Engineer: The target is an SCP2 domain-containing protein from Mycobacteriaceae.

Target sequence: MTTIDDLMRRAAKMIAEDPEQARKFGGIYKFALDGEGGRTFIVDFTDDPRVTDGDGKAQCTISMTASDFIDVVEGRAGPRSLFFKGRLSISGDWRLAMRMRKLNKVMGGGHD

Starting minibinder: SINAFAQGIHDAFMGILREVARSIKEHPRLGDEERREELEDIRFFARDMFAEQVKFLRGKGVSEAKVAELTRDFERFFAAD

Computed backbone of the complex, before any changes:
């Protein structure tokens, strides 16, 4: 059912529905997804919040397989567990990585 | 050895926490309230991540004695902050 395109569209829709909230979150994130169906995209939570397909400049890069990413978003896998297993990696500004927990906490750990 | 494996994972994790905490404490443009909030965020992050580290290490067969040792080291991180 779920593809990376679907998740990118969901993120773009969420930003469009409340761009002020997106700007409060802040930061520029890169998701570098490999494996089958994988791709790289940018989620910019700064002055003009948006989702951009492809590689680009970012402050924090989160890397995993596309399959693992879908599992995280769908609630089938925990990102902390994937990190210690070496399946999720973080590079760049770890302060921004910690902010993702605030979004997850507010929304109860699901998508939307 | 399994203890060396566990120690390596712990050391890498603690290195990240120490560097982030240091960068927050030494940031020239953070006000006192912003610094306090950032350090509190790192504390929540660190506790959640350490709990997951313990679960991972136990799943690999790391002894409770070694887990207790790493837990004491982790707790010293909070005392230093």
């Amino acid at each position: 059912m779920t593809t990376i395109d679907d998740l990118m569209r969901r993120a773009a829709k969420m930003i469009a529905e409340d761009p002020e909230q997106a700007r409060k979150f802040g930061g520029i994130y890169k998701f570098a997804l490999d494996g089958e169906g994988g791709r790289t995209f940018i989620v910019d939570f700064t002055d003009d919040p948006r989702v951009t397909d492809g590689d680009g400049k970012a402050q924090c890069t989160i890397s995993m397989t596309a399959s693992d990413f879908i599992d995280v978003v769908e609630g089938r896998a925990g990102p902390r567990s994937l990190f210690f297993k070496g399946r999720l990696s973080i590079s760049g500004d770890w302060r921004l990585a910690m902010r993702m927990r605030k979004l997850n906490k507010v929304m109860g750990g699901g998508h939307d | 050895s399994i203890n060396a494996f566990a120690q390596g994972i712990h050391d890498a994790f603690m290195g990240i926490l120490r560097e982030v905490a240091r960068s927050i404490k030494e940031h020239p443009r953070l006000g006192d309230e912003e610094r306090r909030e950032e350090l509190e965020d790192i504390r929540f992050f660190a506790r959640d991540m350490f709990a997951e580290q313990v679960k991972f290490l136990r799943g690999k067969g790391v002894s409770e004695a070694k887990v207790a040792e790493l837990t004491r080291d982790f707790e010293r991180f909070f005392a230093a902050d």

Analyst: Every structure and binding outcome here is a computed prediction, not a measurement.

Engineer: What does F44E do in the binder's second helix?

Analyst: Predicted binding is improved, and this mutant becomes the reference. The phenylalanine has no consistent partner, whereas glutamate forms a salt bridge with target R101. That charge pairing probably explains the gain.

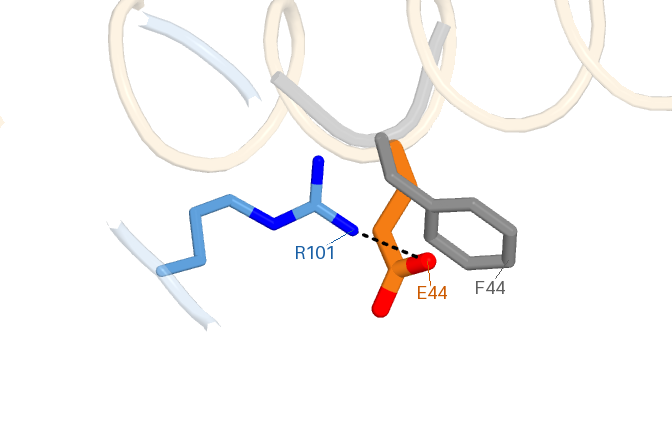
F44E beside target R101, with the old side chain gray, the new one orange and target residues blue. Throughout, dashed lines are the polar contacts of just the one model drawn; some don't hold up in repeat predictions, and the text doesn't count them.

Engineer: And I42F, in the same helix?

Analyst: It improves predicted binding and is carried forward. Both side chains rest against target M98, and binder I24 gains contact with target R95. The ring may settle the helices differently, though that is an inference.

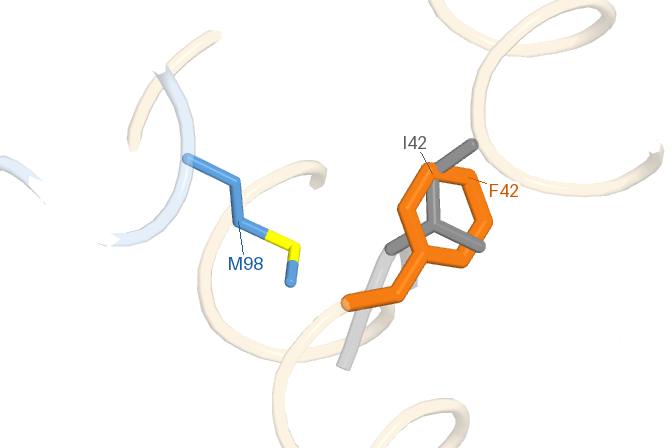
I42F beside target M98.

Engineer: What if E44D shortens the acid at 44?

Analyst: Predicted binding is unchanged, so E44 stays. Aspartate loses the bridge to target R101, which suggests that the earlier gain may also owe something to removing phenylalanine or adding negative charge nearby.

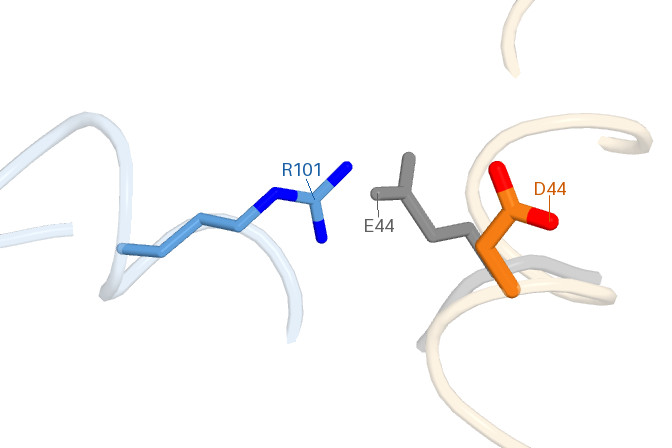
E44D with target R101.

Engineer: How does V20I fare in the first helix?

Analyst: It leaves predicted binding unchanged, and the reference keeps valine. Valine contacts target W94 and R95, while the larger isoleucine keeps only W94.

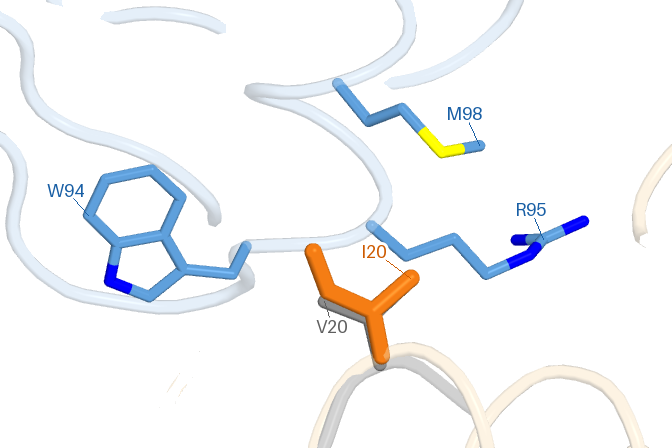
V20I near target W94, R95 and M98.

Engineer: What about F42L?

Analyst: Predicted binding is unchanged, and F42 remains. Leucine lies against target M98 as phenylalanine does, so an aromatic ring seems unnecessary for meeting that nonpolar side chain.

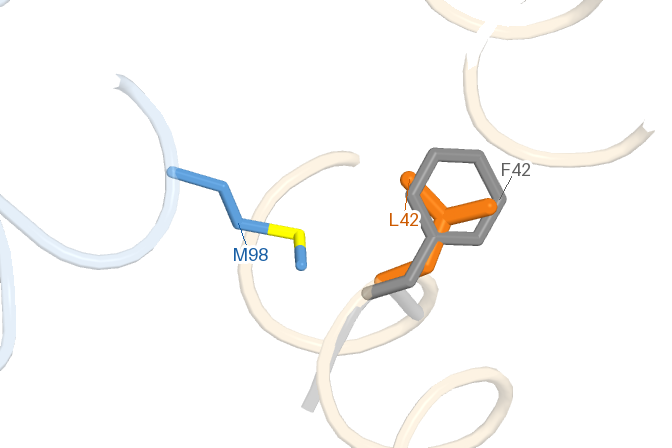
F42L next to target M98.

Engineer: And lengthening a second-helix acid with D41E?

Analyst: That leaves predicted binding unchanged, so D41 is retained. Aspartate pairs with target R101 and K102. Glutamate keeps the K102 bridge but trades R101 for contact with target M98, perhaps an even exchange.

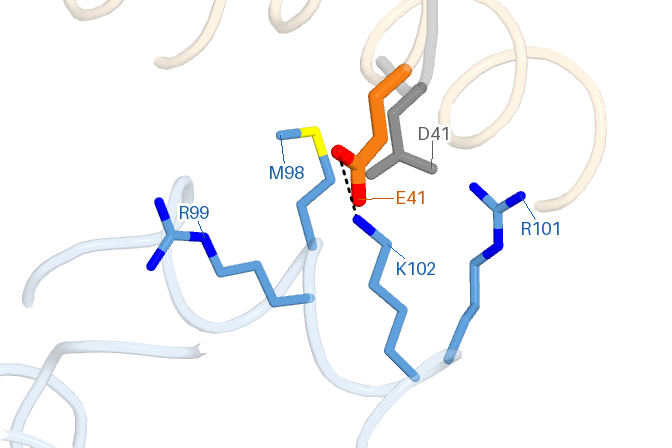
D41E among target M98, R99, R101 and K102.

Engineer: What happens with H27D, in the binder's loop?

Analyst: Predicted binding is improved, making this the new reference. Histidine only grazes target R95, while aspartate sits against it and forms a salt bridge. Binder S23 also gains a backbone hydrogen bond to R95. Holding that positive residue more firmly is the likely benefit.

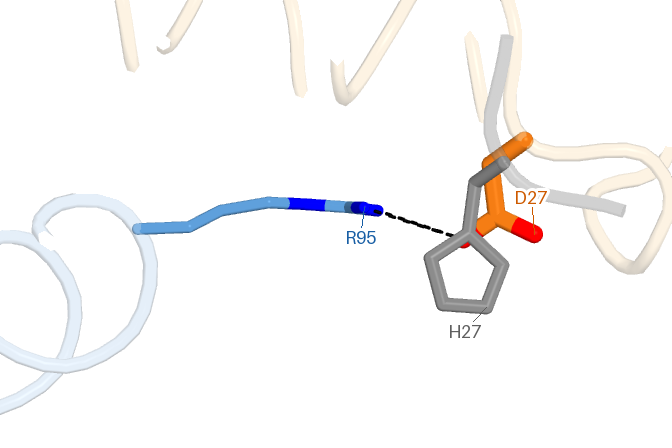
H27D beside target R95.

Engineer: What does reversing a charge with E33K do?

Analyst: Predicted binding is unchanged, and the replacement is set aside. Neither side chain at this second-helix position engages the target consistently, which probably explains the tolerance.

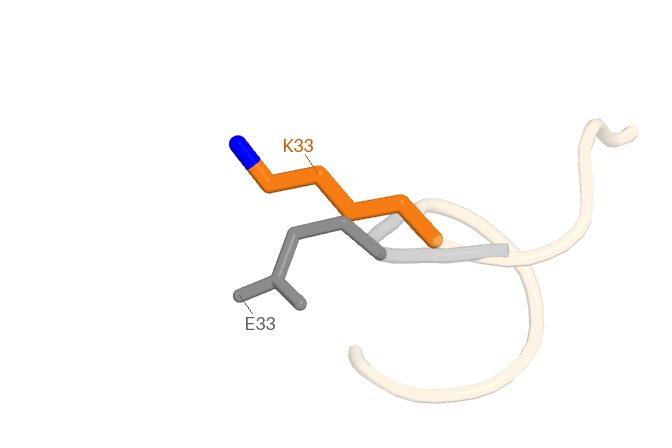
E33K, with no target residue close enough to draw.

Engineer: And D48E, further along that helix?

Analyst: For this mutant, predicted binding is unchanged, so D48 stays. Both acids lie against target R80, and glutamate adds salt bridges to R80 and target R101. The contacts don't explain why those bring no benefit.

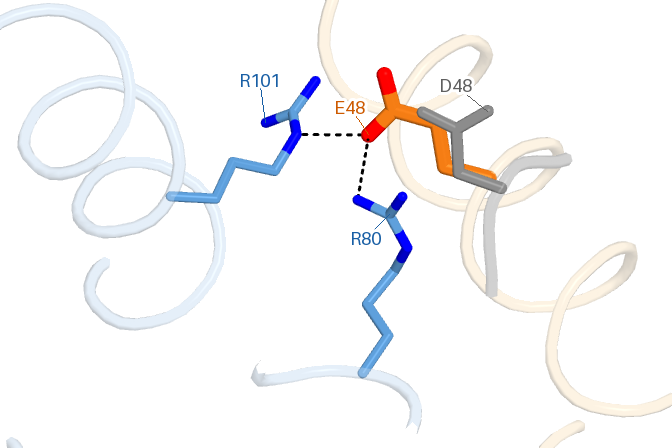
D48E with target R80 and R101.

Engineer: How about Q53V, also in the second helix?

Analyst: Predicted binding is reduced, and the reference keeps glutamine. Valine still meets target F84, but binder I9, E52 and F56 lose their respective contacts with target F84, S81 and K85. Binder E38 gains contact with target M98, and binder D48 a bridge to target R80. The short, branched side chain may shift the binder at the expense of the F84 patch.

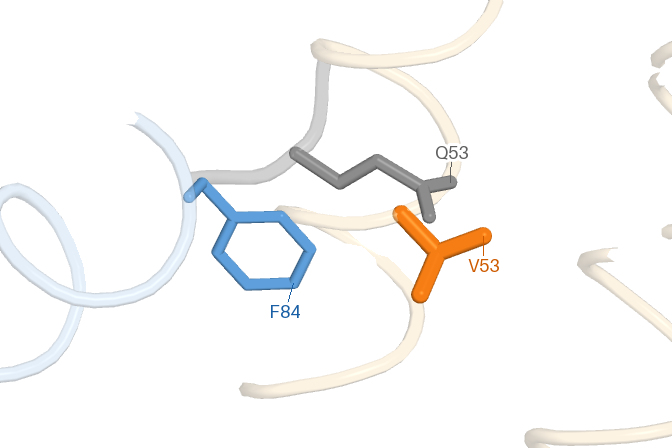
Q53V beside target F84.

Engineer: What does M49D do, one turn back?

Analyst: Predicted binding is greatly reduced, so methionine stays. It nestles against target R80, F83 and F84. Aspartate keeps R80 and bridges to it and target R101, but abandons both rings. Binder D41 and E44 lose their bridges to R101, and binder F45 trades target W94 for K102. The likely cost is lost hydrophobic packing, compounded by drawing R101 away from its partners.

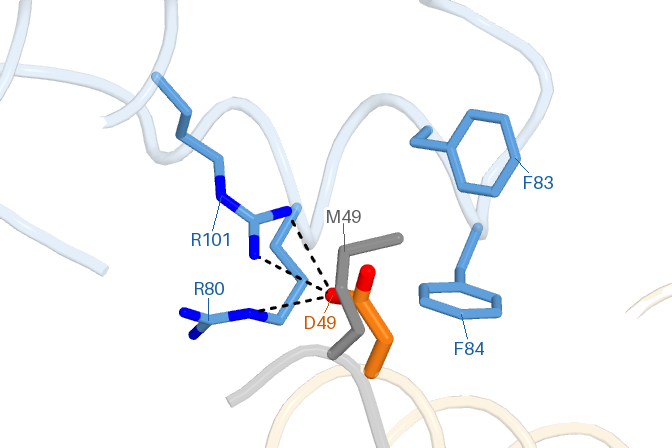
M49D among target R80, F83, F84 and R101.

Engineer: And S23A, in the first helix?

Analyst: Predicted binding is unchanged, and serine is retained. It hydrogen-bonds to target R95, including through the backbone, while alanine only brushes that residue. Those bonds appear dispensable.

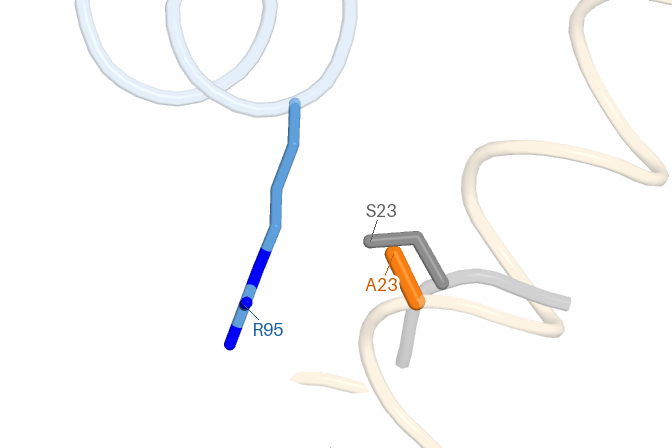
S23A next to target R95.

Engineer: What if V20T introduces a hydroxyl?

Analyst: It leaves predicted binding unchanged, so valine stays. In the current reference, valine rests on target W94, whereas the more polar threonine just skims W94 and target R95. Together with V20I, this suggests a tolerant position.

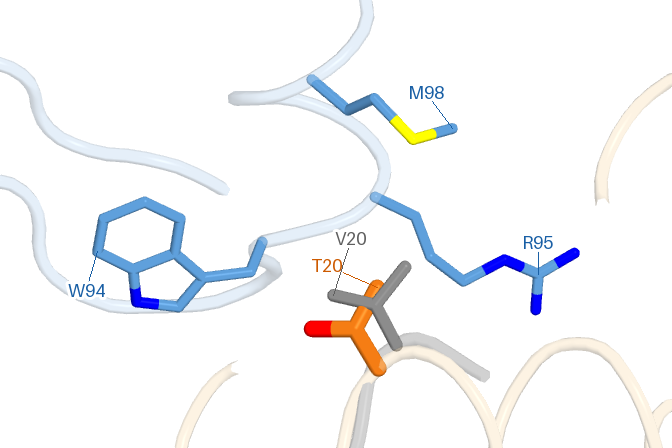
V20T near target W94, R95 and M98.

Engineer: How does F13L fare, in the same helix?

Analyst: Predicted binding is improved, and L13 joins the reference. Both phenylalanine and the smaller leucine make only glancing contact with target F84, so the contacts don't account for the gain.

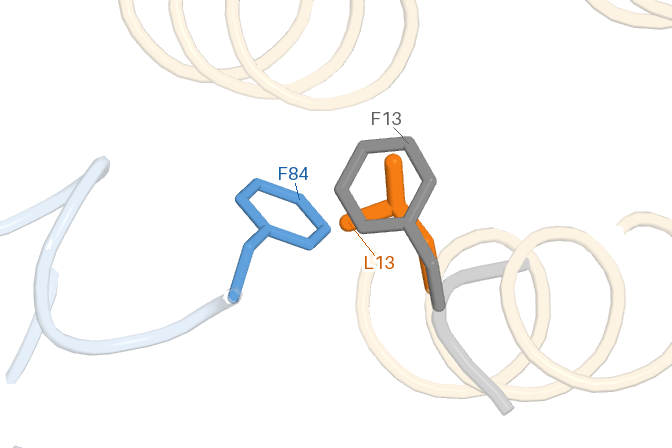
F13L beside target F84.

Engineer: And trimming a first-helix side chain with I24V?

Analyst: Predicted binding is unchanged, and I24 remains. Either residue leans on target R95, and in the mutant binder V20 also reaches target M98. The smaller side chain seems sufficient.

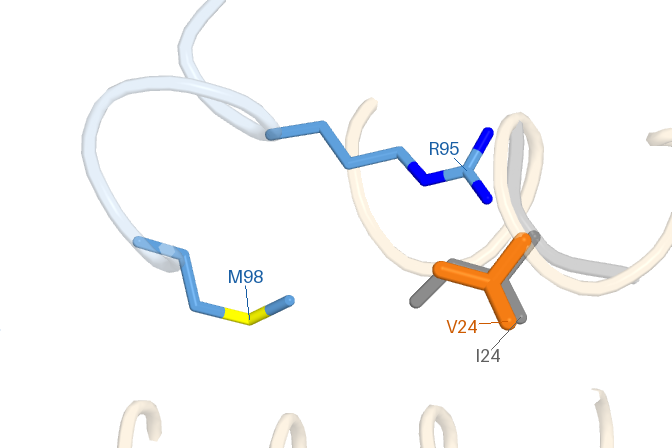
I24V with target R95 and M98.

Engineer: What about I9E, earlier in that helix?

Analyst: The replacement leaves predicted binding unchanged and isn't kept. Isoleucine touches target F84, while glutamate finds no lasting partner. Binder M49 gains contact with target W94, which may offset the loss.

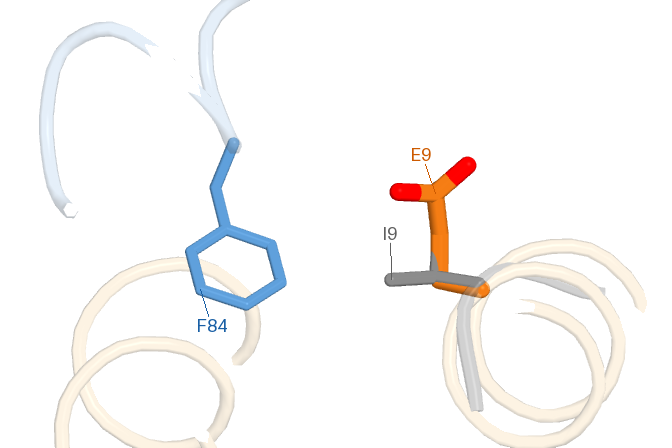
I9E near target F84.

Engineer: And E52T, in the second helix?

Analyst: Predicted binding is unchanged, so E52 stays. Threonine preserves glutamate's contacts with target R80, S81 and F84 and adds a hydrogen bond to R80. A negative charge apparently isn't required here.

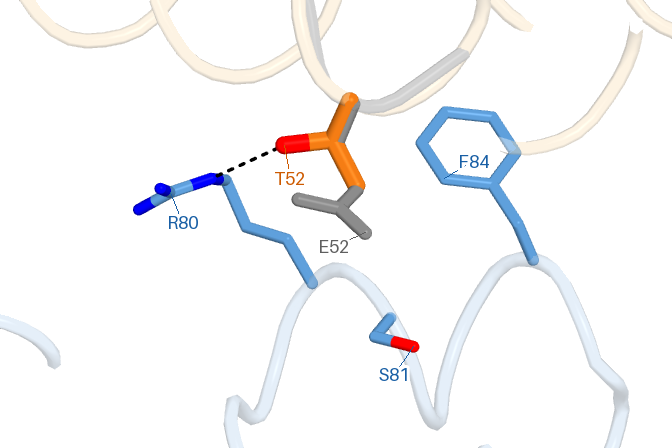
E52T among target R80, S81 and F84.

Engineer: Which design is best overall?

Analyst: The one carrying F44E+I42F+H27D+F13L. Its predicted binding is greatly improved over the start, and its interface is modelled with confidence.

Its sequence: SINAFAQGIHDALMGILREVARSIKEDPRLGDEERREELEDFREFARDMFAEQVKFLRGKGVSEAKVAELTRDFERFFAAD

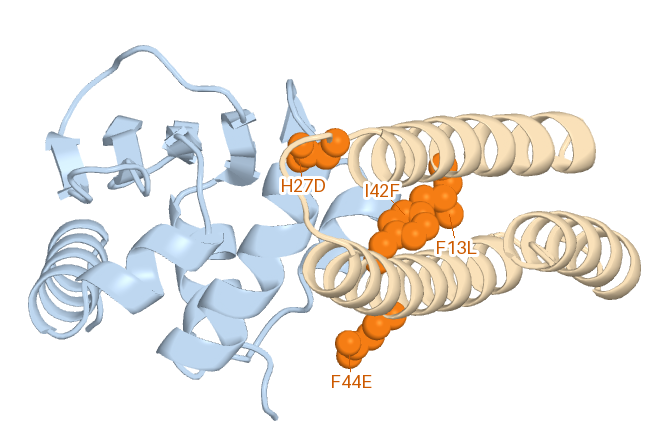
The final complex, with the target pale blue, the binder pale orange and side chains that differ from the start as orange spheres.

Engineer: What does this target want from a binder?

Analyst: The predictions favor a hydrophobic center bordered by acids. Binder M49 covers target F83 and F84, with binder Q53 and F56 also against F84. Binder I16, V20 and F45 meet target W94, while binder F42 and F45 meet target M98. Positions 16, 45 and 56 are never varied, so their roles rest on modelled contacts alone. Phenylalanine or leucine suits binder position 42, and leucine is preferred to phenylalanine at 13.

Around that center, the predictions favor aspartate at binder 27, facing target R95, and either acid at binder 44, near target R101. Binder E38 pairs with target R95 and R99, and binder D41 with target R101 and K102. Binder positions 9, 20, 23, 24, 33, 41, 48 and 52 tolerate the replacements tried.

The predictions argue against valine at binder 53 and, above all, aspartate at 49, where new salt bridges come at the price of contact with the target's aromatic rings.